# Changing a nanobody against YhbY

The target was the ribosome assembly RNA-binding protein YhbY from Catenibacterium.

Target sequence: MLNSKQKKFLRSEAHNLKPIFQVGKDGVGEKQINSINDALKAKELIKVKLLDTCPETVNEVALEISMGTKADVVHIIGHTIVFYKSSEKGIYKI

Starting nanobody, numbered sequentially like the target: QVQLQESGGGLVQAGGSLRLSCAASGSGGRIDTGGWYRQAPGKQRELVAHSTGSGRTRYADSVKGRFTISRDNAKNTVYLQMNSLKPEDTAVYYCNAAIIISPNESDDYWGQGTQVTVSS

Every structure and binding outcome here was computed, and none was measured.

1. The first design, Thr33Val/Asn104Asp, underperformed the starting nanobody in silico. In CDR1, valine touched the same target residues as threonine: Asn59, Glu60 and Leu63. In CDR3, Asp104 kept the backbone pairing with the target's Gly78 but lost the side-chain hydrogen bond to it, plausibly because aspartate cannot donate one. Either change could have been responsible, and the starting nanobody remained the current lead.

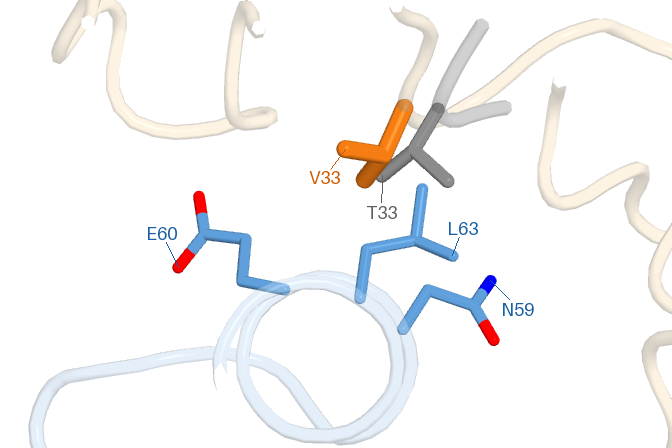
Thr33Val beside the target's Asn59, Glu60 and Leu63, with the old side chain gray, the new one orange and target residues blue. In every panel, a dashed line is a polar contact in that particular model; the text counts only contacts that most of the models share.

2. Glu105Trp was expected to reduce affinity sharply. This CDR3 glutamate had lain against the target's His75, on a strand, and hydrogen-bonded to it. With tryptophan, the nanobody could not be placed reliably, suggesting that a large aromatic ring was a poor substitute for that polar partner.

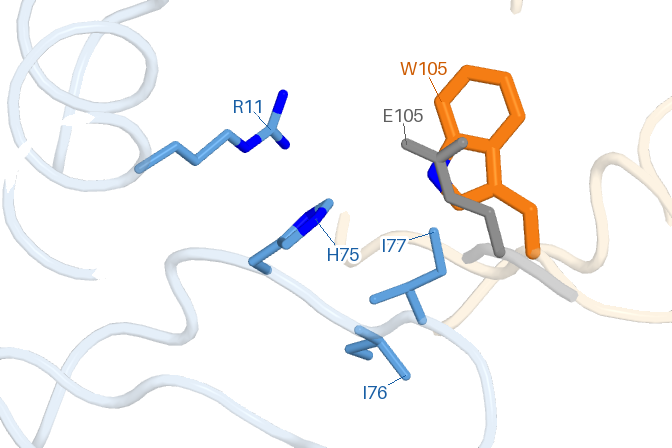
Glu105Trp with the target's Arg11, His75, Ile76 and Ile77.

3. Thr33Ile/Arg58Tyr/Asp108Glu was predicted to bind much more weakly than the current lead. Ile33 lost touch with the target's Leu63. In CDR2, Arg58 had formed a salt bridge with the target's Glu64 and rested against Met67, whereas tyrosine found no lasting partner. In CDR3, Glu108 kept a backbone hydrogen bond to the target's Lys7 but left Val73. The losses were too scattered to blame on one change.

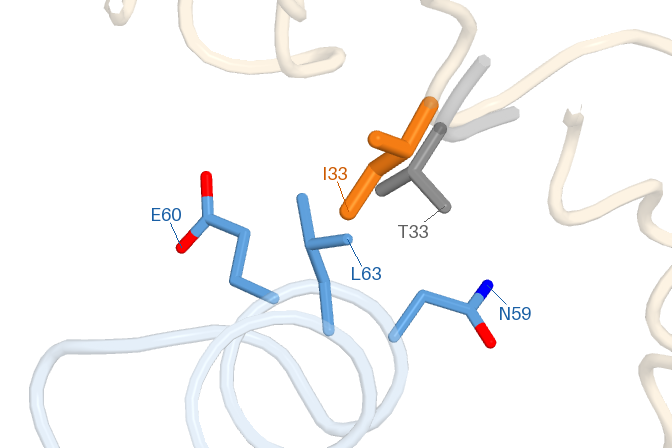
Thr33Ile near the target's Asn59, Glu60 and Leu63.

4. Thr33Val/Asn104Leu/Glu105Ile also underperformed badly in silico, and yielded no trustworthy complex. Three polar side chains had become hydrophobic, including those that hydrogen-bonded to the target's Gly78 and His75. Losing those bonds may have loosened CDR3, though the changes could not be separated.

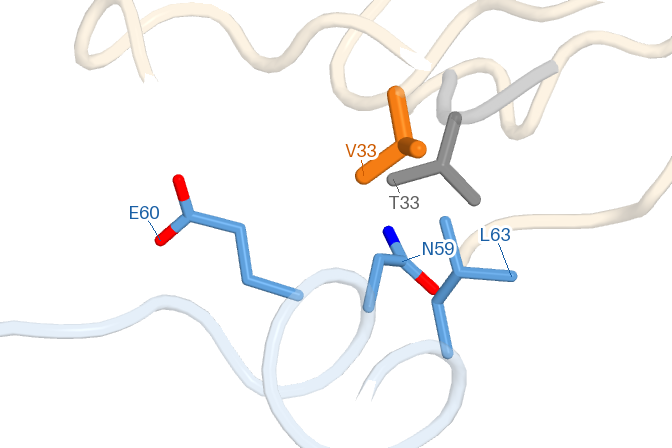
Thr33Val alongside the target's Asn59, Glu60 and Leu63.

5. Ser54Thr/Arg56Lys was expected to enhance affinity, and it became the current lead. In CDR2, Ser54 had only grazed the target's Glu60, and Arg56 had held nothing consistently. Now Thr54 hydrogen-bonded to Glu60, Lys56 formed a salt bridge with it, and the nanobody's unchanged Thr52 added a hydrogen bond. Surrounding this helix carboxylate with hydroxyls and a positive charge probably accounted for the gain.

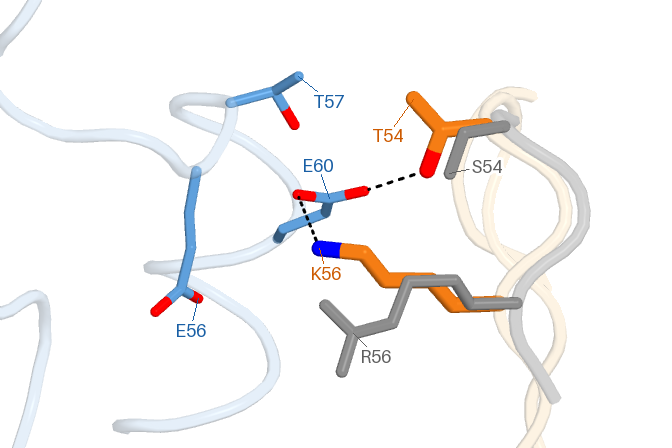
Ser54Thr/Arg56Lys with the target's Glu56, Thr57 and Glu60.

6. Gly29Leu/Arg58Tyr/Asp108Glu outperformed the current lead in silico and replaced it. Tyr58 traded arginine's salt bridge for a hydrogen bond to the target's Glu64, while lying against Leu63 and Met67, a good match for a ring with a polar tip. Glu108 kept the contacts with the target's Lys7 and Val73, although it came close to the like-charged Asp72. Leu29, in CDR1, made no persistent contact. The changes at 58 and 108 had also appeared in design 3, so their value apparently depended on the surrounding residues.

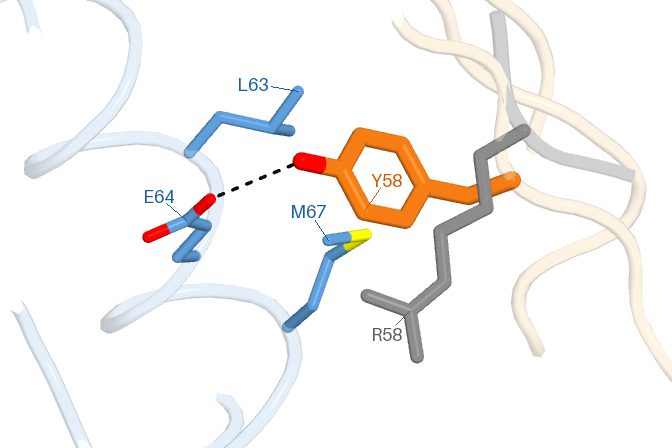
Arg58Tyr beside the target's Leu63, Glu64 and Met67.

7. Thr54Asp/Glu108Trp was predicted to bind more weakly. Asp54 set a negative charge beside the target's Glu60, and the hydrogen bonds from the nanobody's positions 52 and 54 both disappeared. Trp108 gained a hydrogen bond to the target's Asn59 and reached Ala62 and Leu63. Repulsion at Glu60 may have outweighed those additions, but the tryptophan was never tested alone.

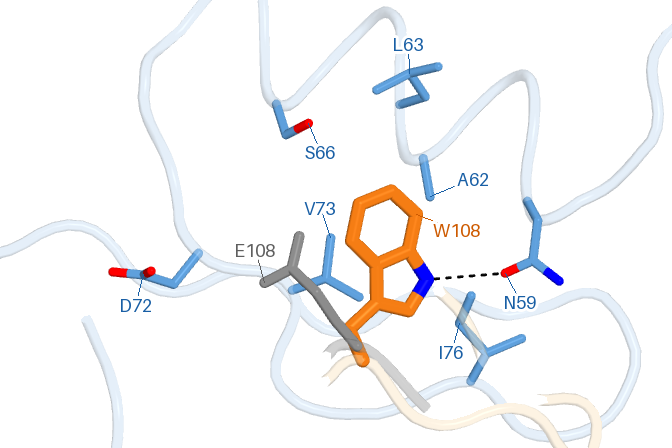
Glu108Trp among the target's Asn59, Ala62, Leu63, Ser66, Asp72, Val73 and Ile76.

8. With Thr33Val/Lys56Tyr/Asp107Leu, predicted affinity fell steeply. No dependable binding arrangement emerged. In the current lead, Lys56 paired with the target's Glu60, and CDR3's Asp107 with the target's Lys7 and Arg11. Removing charges at both sites together may have cost too much, and the valine could also have contributed.

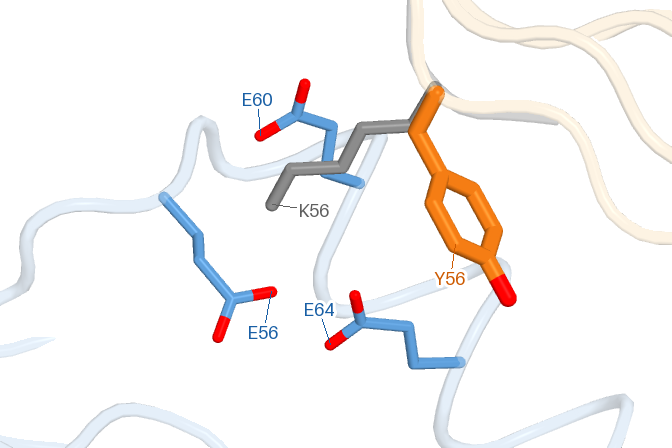
Lys56Tyr, laid onto the earlier design's pose, with the target's Glu56, Glu60 and Glu64.

9. Thr52Ala was expected to reduce affinity greatly. Alanine still touched the target's Glu60 but had no hydroxyl to bond with it. The nanobody's Lys56 also lost its salt bridge to Glu60, and Tyr58 its contact with the target's Leu63. Thr52 therefore seemed to help position its CDR2 neighbors.

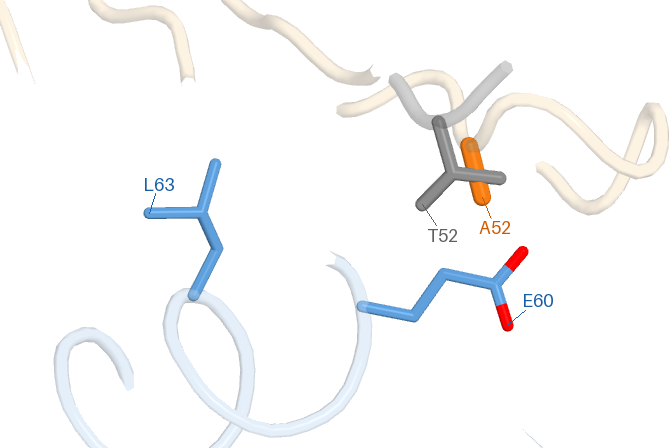
Thr52Ala near the target's Glu60 and Leu63.

10. Glu108Met fell far behind the current lead in silico. Methionine removed the like-charge pairing with the target's Asp72 and added contacts with Leu63 and Ile76, which looked attractive locally. Elsewhere, however, the nanobody's Thr33 drew away from the target's Leu63, Arg45 from Met1, and Lys56 loosened against Glu60. A small shift of the whole nanobody might have been involved, but the contacts did not clearly explain so large a drop.

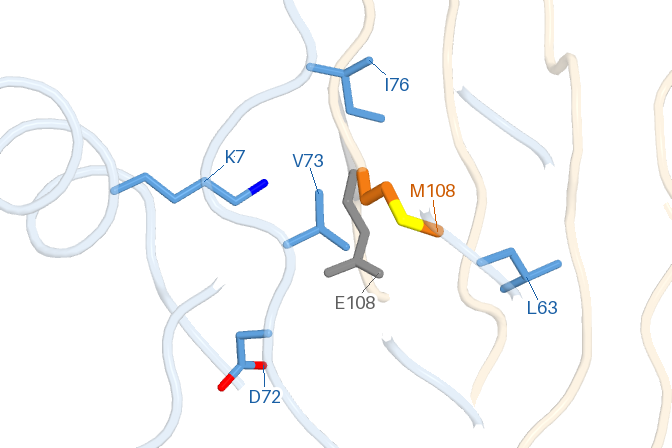
Glu108Met with the target's Lys7, Leu63, Asp72, Val73 and Ile76.

11. Thr52Asn was predicted to bind far more weakly. Asparagine preserved the hydrogen bond to the target's Glu60, yet Thr54 lost its own and Lys56 lost its salt bridge. Taken with the alanine result, this suggested that a hydrogen bond was not enough at position 52. Threonine's compact, branched shape probably let its neighbors reach the same carboxylate.

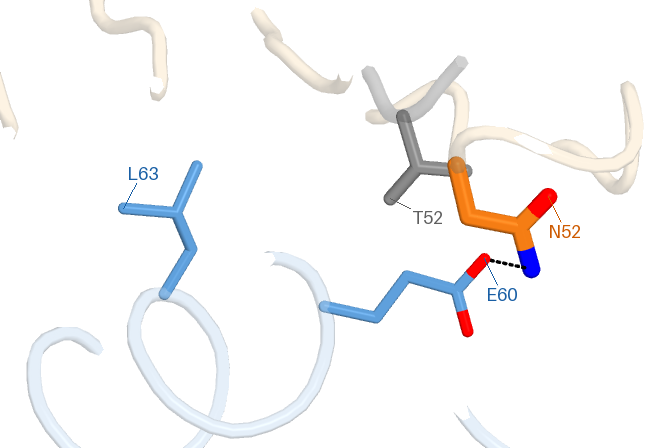
Thr52Asn next to the target's Glu60 and Leu63.

12. Asp32Gln/Tyr58Val/Glu108Met underperformed by a wide margin in silico. In CDR1, Gln32 lost aspartate's hydrogen bond to the target's Asn59. Val58, much shorter than tyrosine, no longer held the target's Leu63, Glu64 or Met67, and the nanobody's Thr52 and Thr54 lost their hydrogen bonds to Glu60. Met108 again made extra hydrophobic contacts, but it had already fared poorly alone, leaving the cost of the other changes unclear.

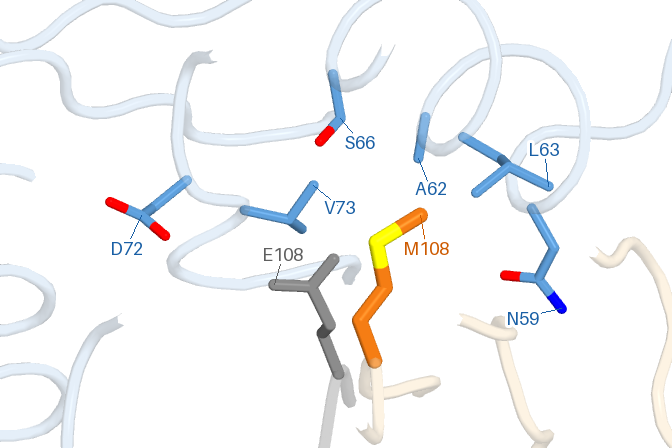
Glu108Met among the target's Asn59, Ala62, Leu63, Ser66, Asp72 and Val73.

13. For Thr33Phe/His50Tyr/Asp107Trp, the prediction was much weaker binding, with no credible docked structure. Thr33 and CDR2's His50 had both rested against the target's Leu63, so larger aromatic groups may have crowded the helix. Tryptophan also removed the charge that had paired with the target's Lys7 and Arg11.

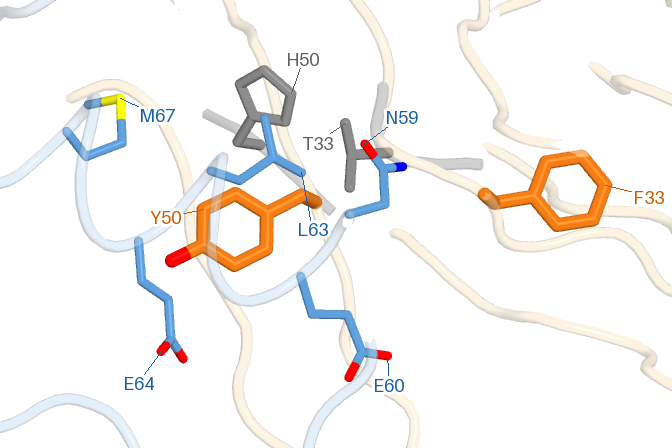
His50Tyr and Thr33Phe with the target's Asn59, Glu60, Leu63, Glu64 and Met67.

14. Thr54Ser/Lys56Arg/Tyr58Arg was expected to reduce affinity substantially. These changes restored the original CDR2 while retaining Leu29 and Glu108. Ser54 held the target's Glu60 only through a backbone hydrogen bond, and Arg56 paired with Glu56 and Glu64 instead of Glu60. Arg58 touched only the target's Met67. The result supported the revised CDR2 as a set, and suggested that the choice of salt-bridge partner mattered.

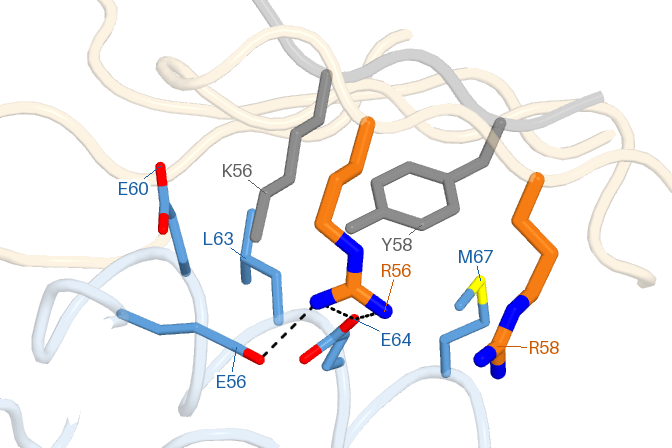
Lys56Arg and Tyr58Arg with the target's Glu56, Glu60, Leu63, Glu64 and Met67.

15. Ala98Ile was predicted to bind more tightly and became the current lead. This CDR3 alanine had only brushed the target's Asn59 and Ile76. Isoleucine settled against both, and against Ala62 and Leu63, apparently filling a largely hydrophobic space between helix and strand. The nanobody's Lys56 also gained a salt bridge to the target's Glu56. Here the improvement could be assigned to a single change.

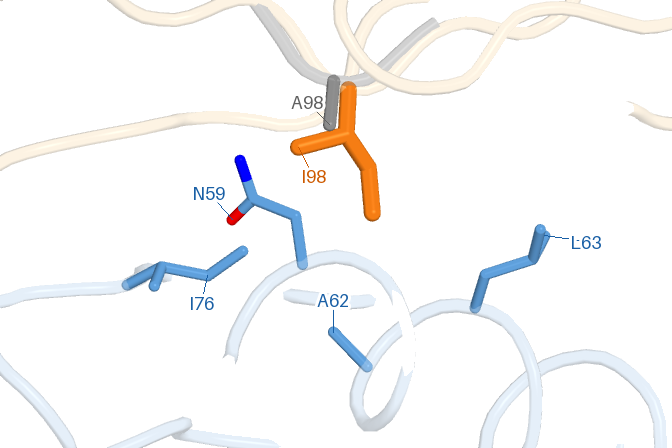
Ala98Ile among the target's Asn59, Ala62, Leu63 and Ile76.

16. Asn104Ser left predicted affinity essentially unchanged, so the current lead stood. Serine kept the backbone pairing with the target's Gly78 while losing the side-chain hydrogen bond. That bond thus appeared dispensable, and its loss alone was unlikely to explain design 1.

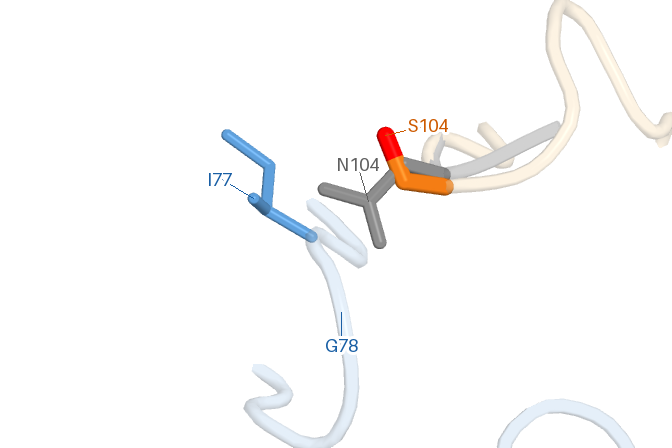
Asn104Ser beside the target's Ile77 and Gly78.

17. Ser106Asn/Asp107Tyr/Glu108Val underperformed severely in silico, giving no convincing complex. Ser106 had linked the target's helix and strand, hydrogen-bonding to Asn59 and pairing backbones with Ile76. Its neighbors had engaged the target's Lys7, Arg11 and Val73. Replacing the whole stretch may have disturbed the fit of CDR3 along the strand.

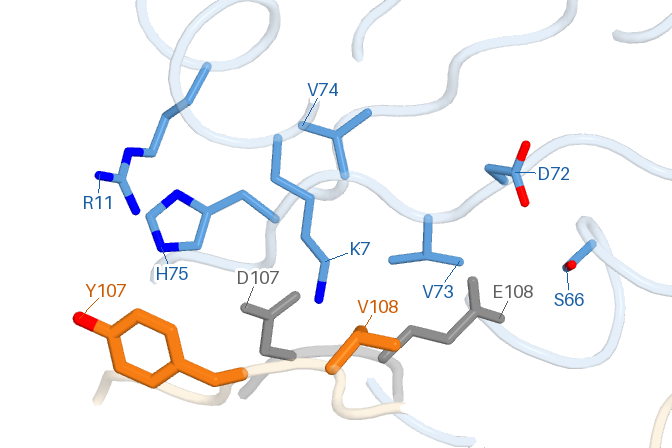
Glu108Val and Asp107Tyr with the target's Lys7, Arg11, Ser66, Asp72, Val73, Val74 and His75.

18. Ile100Val/Asp107Glu performed about as well as the current lead in silico and was not carried forward. At CDR3 position 100, either side chain only skimmed the target's Asn59. Glu107 kept the salt bridge to the target's Lys7, while the nanobody's Glu105 took over Arg11, so both basic residues still had partners.

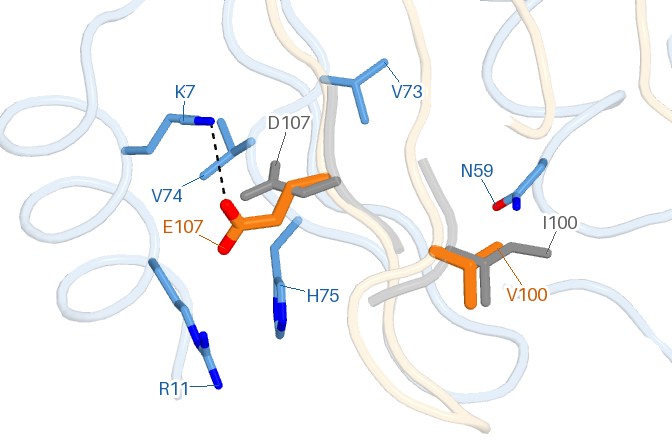
Asp107Glu and Ile100Val with the target's Lys7, Arg11, Asn59, Val73, Val74 and His75.

19. Asp107Thr was likewise expected to have little effect on affinity, and the current lead was retained. Threonine gave up the salt bridges to the target's Lys7 and Arg11 but hydrogen-bonded to the backbone of Val74, and Glu105 again picked up Arg11. A charge at 107 was therefore not essential in the model. The setbacks involving leucine, tryptophan or tyrosine there may have reflected their bulk or the accompanying changes.

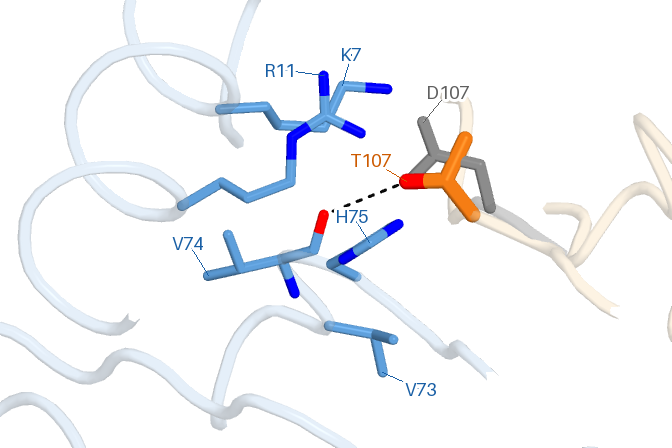
Asp107Thr with the target's Lys7, Arg11, Val73, Val74 and His75.

The best nanobody overall was design 15, carrying Gly29Leu/Ser54Thr/Arg56Lys/Arg58Tyr/Ala98Ile/Asp108Glu. It was predicted to bind far more tightly than the starting nanobody, through a confidently modelled interface.

Final sequence: QVQLQESGGGLVQAGGSLRLSCAASGSGLRIDTGGWYRQAPGKQRELVAHSTGTGKTYYADSVKGRFTISRDNAKNTVYLQMNSLKPEDTAVYYCNAIIIISPNESDEYWGQGTQVTVSS

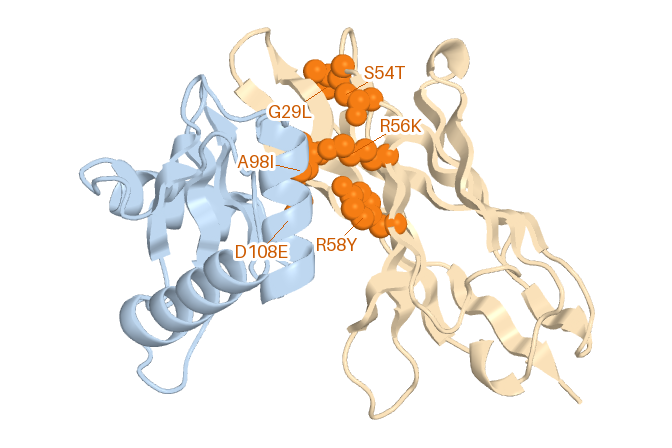
The final complex, with the target pale blue, the nanobody pale orange and side chains that differ from the start as orange spheres.

The predictions favored a binder that gripped the target's helix from Asn59 to Met67 together with the neighboring strand. On the helix, the target's Glu60 was best served by threonines at nanobody positions 52 and 54 and a lysine at 56. The hydrophobic surface around the target's Leu63 suited a tyrosine at 58, reaching Glu64 and Met67, and an isoleucine at 98, reaching Ala62 and Ile76. The nanobody's Asp32, Thr33 and His50 completed this face.

Along the strand, the favored designs kept backbone pairing from nanobody positions 104 and 106, with serine at 106, glutamate at 105 facing the target's His75, and glutamate at 108. Position 104 accepted asparagine or serine, and 107 accepted aspartate, glutamate or threonine, with an acidic partner always available for the target's Arg11. The predictions argued against replacing Thr52, putting tryptophan at 105 or using methionine at 108. Less certainly, because these changes came in combinations, they discouraged negative charge beside the target's Glu60 and hydrophobic replacements at nanobody positions 33 and 107. Added hydrophobic contact was favored where it filled a gap and left the polar network around the target's Glu60 intact.